# Editing an antibody Fv against a C40 family peptidase

The target was a C40 family peptidase from the Terrabacteria group, possibly a single domain of the full protein.

Target sequence: MSVATAYLGTPYVWGGAAPGGFDCSGLVQYVYAQLGIRLPRVDTAQRAAGVEVSALDARPGDLVWKPGHIGIYIGGGRMIHAPKPGDVVKIASVDAVGMTTFVRVG

The site comprised a helix and loop near the N-terminus, several strands, and an exposed loop between two of them. The binder was an antibody Fv.

Starting design: VH: EVQLVESGGGLVQPGGSLRLSCAASGFDFDFYAMHWVRQAPGKGLEWVASIVPISGFISYADSVKGRFTISADTSKNTAYLQMNSLRAEDTAVYYCAREDLEEEDWDTFGGYLDYWGQGTLVTVSS VL: DIQMTQSPSSLSASVGDRVTITCRASQSIYDNLAWYQQKPGKAPKLLIYSATILQSGVPSRFSGSRSGTDFTLTISSLQPEDFATYYCQQRDSSVIYTFGQGTKVEIK

Heavy- and light-chain residues carry the prefixes H: and L:, target residues carry none, and numbering is sequential along each chain. All structures and effects on binding came from computation rather than experiment. Each candidate was made from, and compared with, the best design so far, called the incumbent.

## 1. H:E103L and L:R91L

The first candidate replaced two charged residues with leucine. H:Glu103 in CDR-H3 had formed a salt bridge with Lys90, a hydrogen bond with His81 and a backbone pairing with Ile91. L:Arg91 in CDR-L3 had hydrogen-bonded to the Gly86 backbone and formed a salt bridge with Asp87.

Predicted affinity fell sharply, and the Fv could not be placed reliably. Loss of polar side-chain contacts was a likely cause, although the edits were not separated.

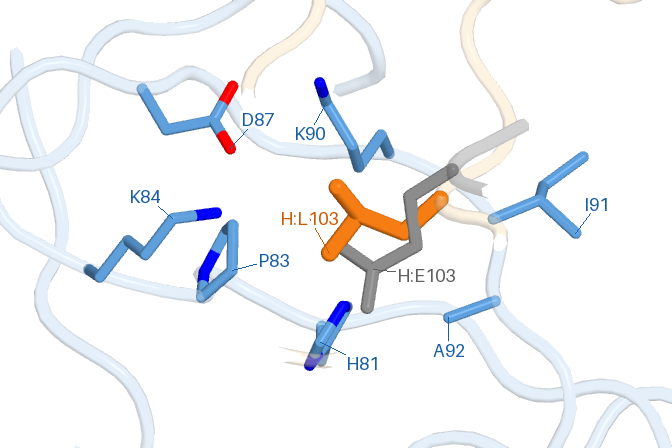
H:E103L is shown near His81, Lys90 and Ile91, with the old side chain gray, the new one orange and target residues blue. Here and below, any dashes link polar atoms that lie close in one sampled model; a bond that most other predictions lack is treated as absent in the text.

## 2. H:S55Q

This edit lengthened H:Ser55 in CDR-H2, which had rested against Ala6 and Leu8 and hydrogen-bonded to the Leu8 backbone. The candidate was predicted to bind worse. Glutamine lay against Thr5 and Ala6 without that hydrogen bond, suggesting that its polar group reached too far to replace the serine hydroxyl.

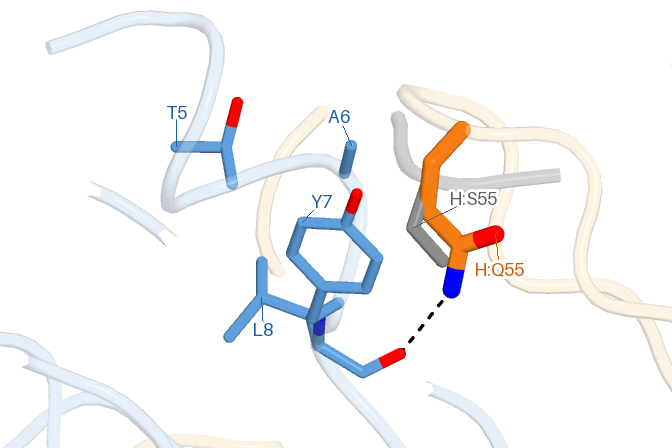
H:S55Q is shown with Thr5, Ala6, Tyr7 and Leu8.

## 3. L:Y30W

Tryptophan replaced L:Tyr30 in CDR-L1, which had covered Pro85 and Gly86. Predicted affinity was essentially unchanged, and the edit was not kept. The larger ring met the same residues, while CDR-H3 added contacts with Lys84 and Lys90. Either aromatic side chain apparently sufficed to cover this turn.

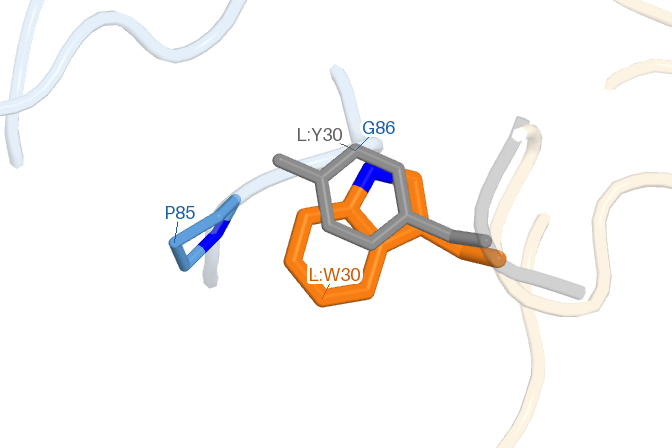
L:Y30W is shown beside Pro85 and Gly86.

## 4. H:V52A and L:R91N

Two side chains were shortened: H:Val52 in CDR-H2, which had touched Leu8, and L:Arg91, the partner of Gly86 and Asp87. By the model, this candidate was far less likely to bind, and no dependable complex emerged. Both candidates lacking L:Arg91 had now fared badly, hinting that its reach and charge mattered, but each carried another edit that could have been responsible.

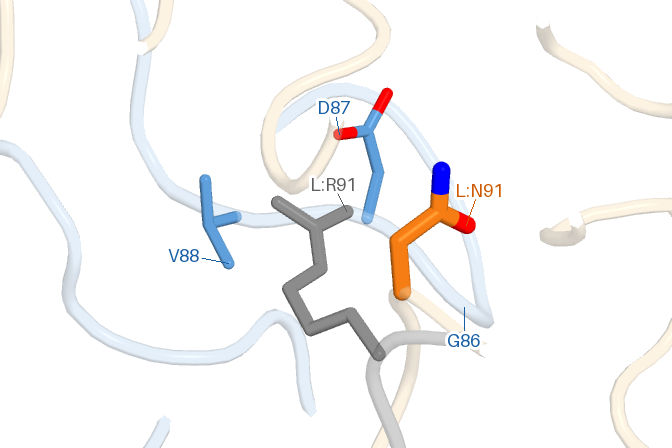
L:R91N is shown laid onto the earlier design's pose, with Gly86, Asp87 and Val88.

## 5. H:F109S

Serine replaced H:Phe109 in CDR-H3, which had lain across Lys84, Gly86 and Asp87. Predicted affinity held about level, and the incumbent stayed. Serine only grazed Lys84, Asp87 and Lys90, while H:Phe31 gained contact with Leu8. The phenyl ring had probably contributed little against this charged loop.

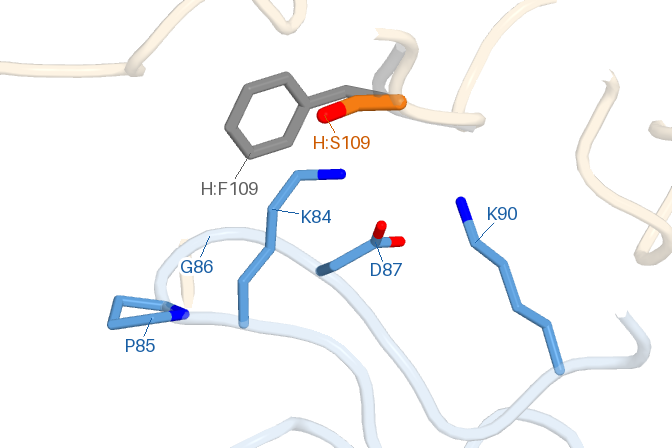
H:F109S is shown with Lys84, Gly86, Asp87 and Lys90.

## 6. H:G110K

This edit added a long, positive side chain at H:Gly110 in CDR-H3, previously in marginal contact with Asp87 and Lys90. Predicted affinity was much lower. The binding arrangement became uncertain, so no new contacts could be assigned. Crowding, repulsion from Lys90 or loss of glycine's backbone freedom could each have contributed.

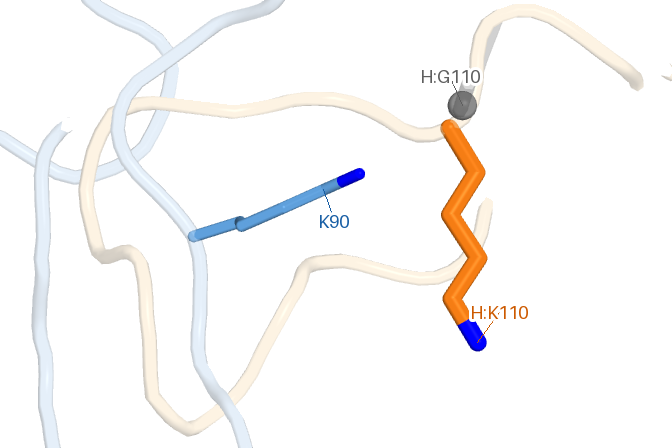
H:G110K is shown near Lys90, laid onto the earlier design's pose.

## 7. H:S55T

Threonine added a methyl group at H:Ser55, the hydrogen-bond partner of the Leu8 backbone, while preserving a hydroxyl. The candidate was predicted to bind far worse, and its position on the target was unresolved. Together with the glutamine result, this suggested little tolerance for a side chain larger than serine.

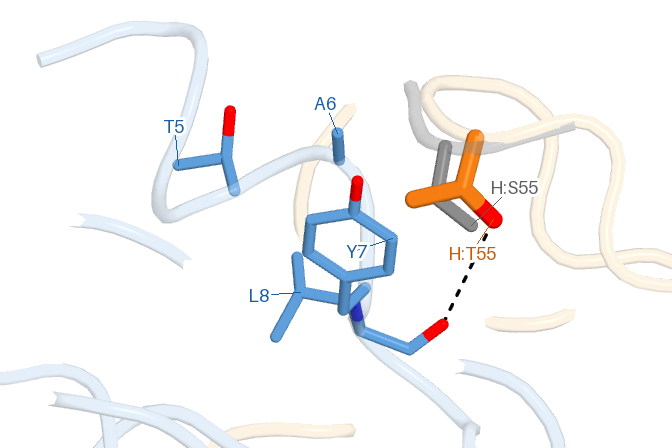
H:S55T is shown alongside the target segment from Thr5 to Leu8.

## 8. H:F109R

Arginine replaced H:Phe109, the ring lying over Lys84, Gly86 and Asp87. Predicted affinity rose, and the candidate became the incumbent.

Arginine preserved those contacts and added a hydrogen bond to the Pro85 backbone, while H:Trp106 gained packing against Lys84. Since serine had brought no benefit, polarity alone seemed insufficient. Arginine probably suited the loop because it combined a long stem for packing with a tip that donates hydrogen bonds.

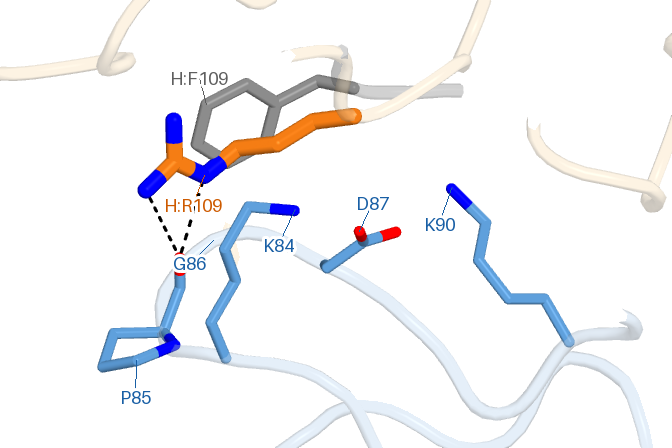
H:F109R is shown with Lys84, Pro85, Gly86 and Asp87.

## 9. H:I54V and H:E103W

This candidate trimmed H:Ile54 in CDR-H2, which had touched Thr5, and enlarged H:Glu103, which had engaged His81, Lys90, Ile91 and Ala92. Predicted affinity fell.

Valine made only glancing contact with Thr5 and Leu8. Tryptophan kept the Ile91 backbone pairing and Lys90 packing but lost the His81 hydrogen bond and Ala92 contact. Either edit could have accounted for the decline.

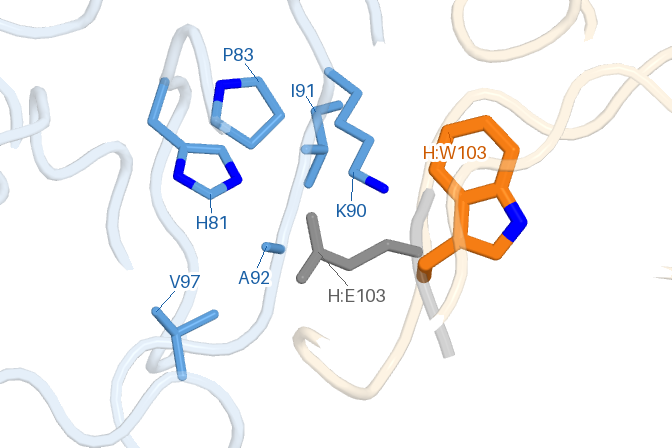
H:E103W is shown with His81, Lys90, Ile91 and Ala92.

## 10. H:G110Y

Tyrosine replaced H:Gly110, which in the incumbent had only brushed Lys90. The model rated this candidate less likely to bind. The ring scarcely engaged Asp87 and Lys90, and neighbouring H:Arg109 lost its packing against Gly86. As with lysine, a large side chain here may have disturbed CDR-H3 without supplying useful contacts.

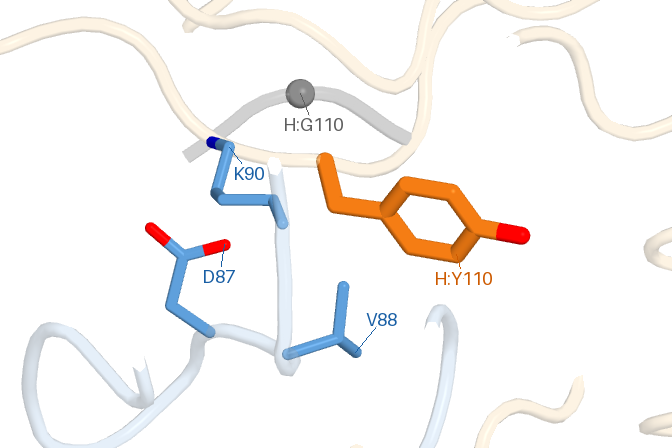
H:G110Y is shown with Asp87, Val88 and Lys90.

## 11. H:A33R

This edit lengthened H:Ala33 in CDR-H1, which had made no consistent contact with the target. Predicted affinity was higher, and the edit was carried forward with H:F109R.

The new arginine hydrogen-bonded to the Gly9 backbone, and H:Leu101 settled against Leu8. Meanwhile, Asp87 lost both its salt bridge with L:Arg91 and its unfavourable proximity to H:Glu103. The gain plausibly came from reaching a backbone group inaccessible to alanine.

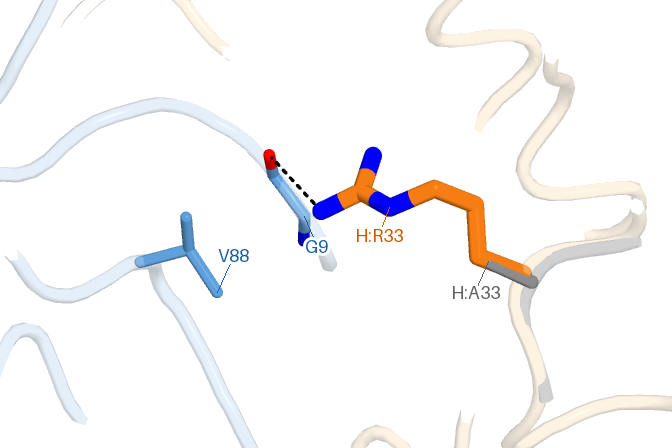
H:A33R is shown with Gly9 and Val88.

## 12. H:D30M and H:L101V

Methionine replaced H:Asp30 in CDR-H1, which had grazed Leu8. Valine replaced H:Leu101 in CDR-H3, which had leaned on Leu8 and paired with the Ile91 backbone. Predicted affinity fell steeply.

Methionine found no stable partner, and valine only skimmed Lys90 and Ile91. The backbone hydrogen bonds to Ile91 disappeared at both H:Val101 and H:Glu103. Valine, which branches next to the backbone, may have distorted this pairing, although its effect was not isolated.

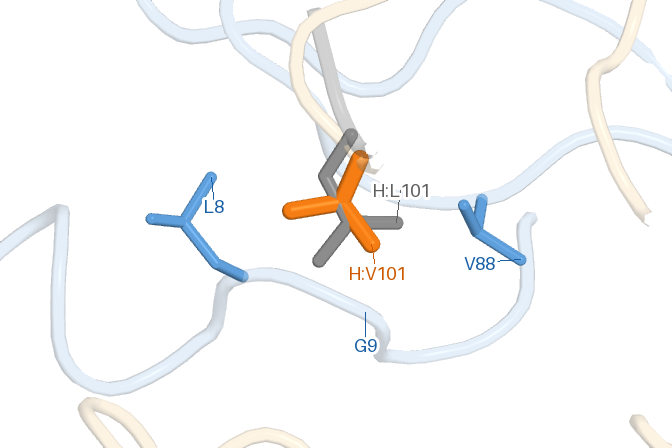
H:L101V is shown with Leu8, Gly9 and Val88.

## 13. H:R109G

This edit removed the side chain of H:Arg109, which had spanned Lys84, Gly86 and Asp87 and bonded to the Pro85 backbone. The candidate was predicted to bind worse.

Glycine made no lasting contact, and H:Trp106 lost its Lys84 packing. Asp87 regained its salt bridge with L:Arg91 but again lay near H:Glu103. The contacts of H:Arg109 appeared to outweigh any repulsion from nearby Lys84.

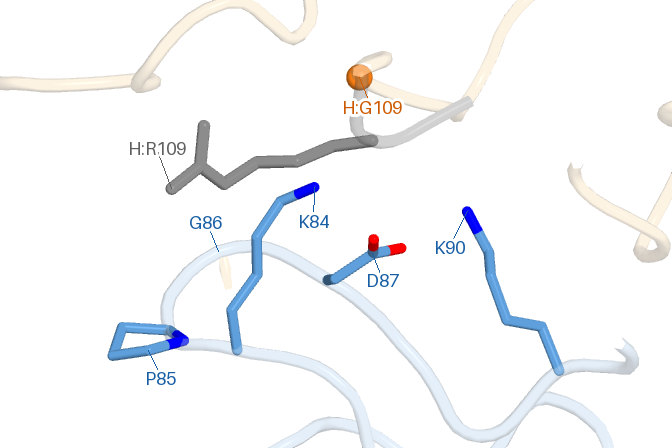
H:R109G is shown with Lys90 and the loop from Lys84 to Asp87.

## 14. H:F57Y

A hydroxyl was added to H:Phe57 in CDR-H2, which had covered Gly9, Thr10 and Pro11. Predicted affinity stayed about the same, so phenylalanine was retained. Tyrosine covered the same stretch without a new hydrogen bond, suggesting that the shared ring supplied the useful contact.

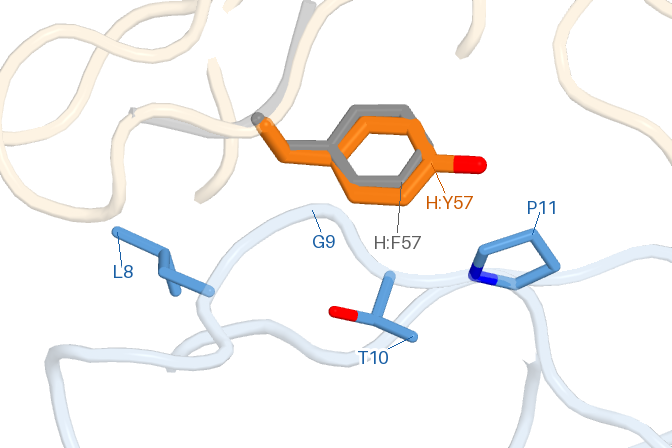
H:F57Y is shown with Gly9, Thr10 and Pro11.

## 15. H:F31E and H:T108D

Acidic residues replaced H:Phe31 in CDR-H1, which had rested on Ile91, and H:Thr108 in CDR-H3, whose backbone had hydrogen-bonded to Lys84. Predicted affinity rose, and both edits entered the incumbent.

Glutamate kept the Ile91 contact and added a salt bridge with Arg78. The aspartate backbone bonded to Lys90 instead of Lys84. Elsewhere, H:Leu101 lost its Leu8 packing and H:Glu103 again approached Asp87. Added negative charge probably complemented the site's basic residues, but neither edit could be credited alone.

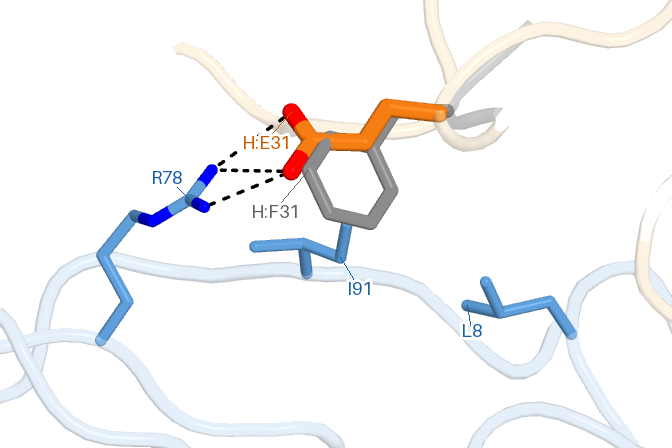
H:F31E is shown with Leu8, Arg78 and Ile91.

## 16. H:S55T

Threonine again replaced H:Ser55, which now touched Ala6, Tyr7 and Leu8 and still bonded to the Leu8 backbone. Predicted affinity was far lower, and the edit was dropped.

Threonine kept all those contacts, although H:Phe57 lost its packing against Gly9. The extra methyl group may have shifted CDR-H2, but the contacts did not explain so large a decline.

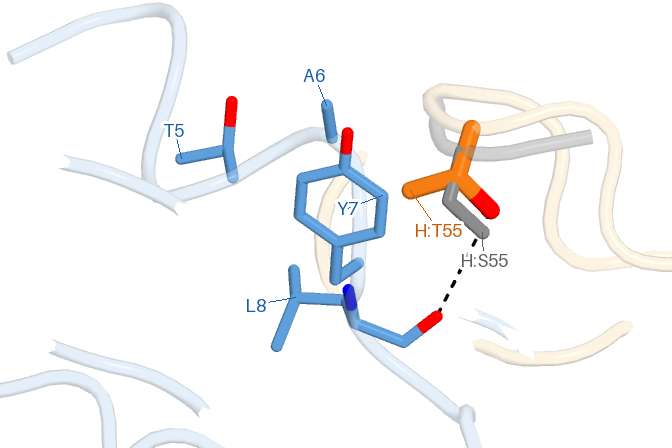
H:S55T is shown with Thr5, Ala6, Tyr7 and Leu8.

## The resulting design and the target's preferences

The best design was candidate 15, carrying H:F31E, H:A33R, H:T108D and H:F109R with an unchanged light chain. Its predicted affinity was far higher than that of the starting design, and its interface was modelled with confidence.

Final design: VH: EVQLVESGGGLVQPGGSLRLSCAASGFDFDEYRMHWVRQAPGKGLEWVASIVPISGFISYADSVKGRFTISADTSKNTAYLQMNSLRAEDTAVYYCAREDLEEEDWDDRGGYLDYWGQGTLVTVSS VL: DIQMTQSPSSLSASVGDRVTITCRASQSIYDNLAWYQQKPGKAPKLLIYSATILQSGVPSRFSGSRSGTDFTLTISSLQPEDFATYYCQQRDSSVIYTFGQGTKVEIK

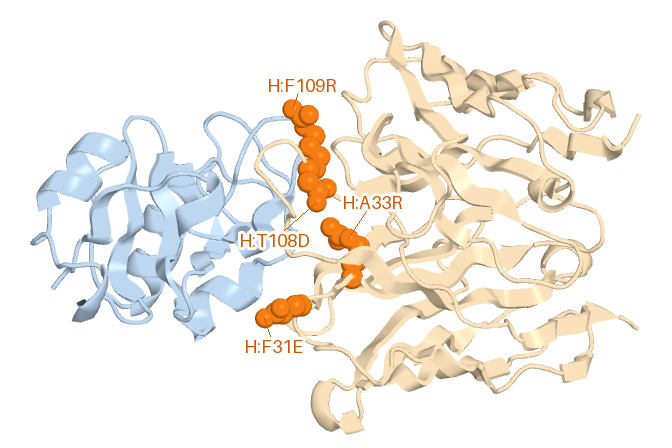
The final complex is shown with the target pale blue, the binder pale orange and side chains that differ from the start as orange spheres.

The predictions favoured a binder that reached the target's exposed backbone with long hydrogen-bond donors, H:Arg33 at Gly9 and H:Arg109 at Pro85. They also favoured acidic residues near Arg78 and Lys90, although H:Glu31 and H:Asp108 were tested only together.

CDR-H3 carried the centre of the modelled interface. H:Leu101 and H:Glu103 paired with the Ile91 backbone, while two unedited residues added support: H:Glu102 formed a salt bridge with Arg78, and H:Trp106 lay against His69, His81, Pro83, Lys84 and Val97. On the flanks, H:Phe57 and L:Tyr30 covered proline-containing loops, and each accepted another aromatic residue without gain.

The predictions favoured keeping serine at H:Ser55, where even threonine was costly, and avoiding large side chains at H:Gly110. Less certainly, because the evidence came from paired edits, they also argued against replacing H:Leu101, H:Glu103 or L:Arg91.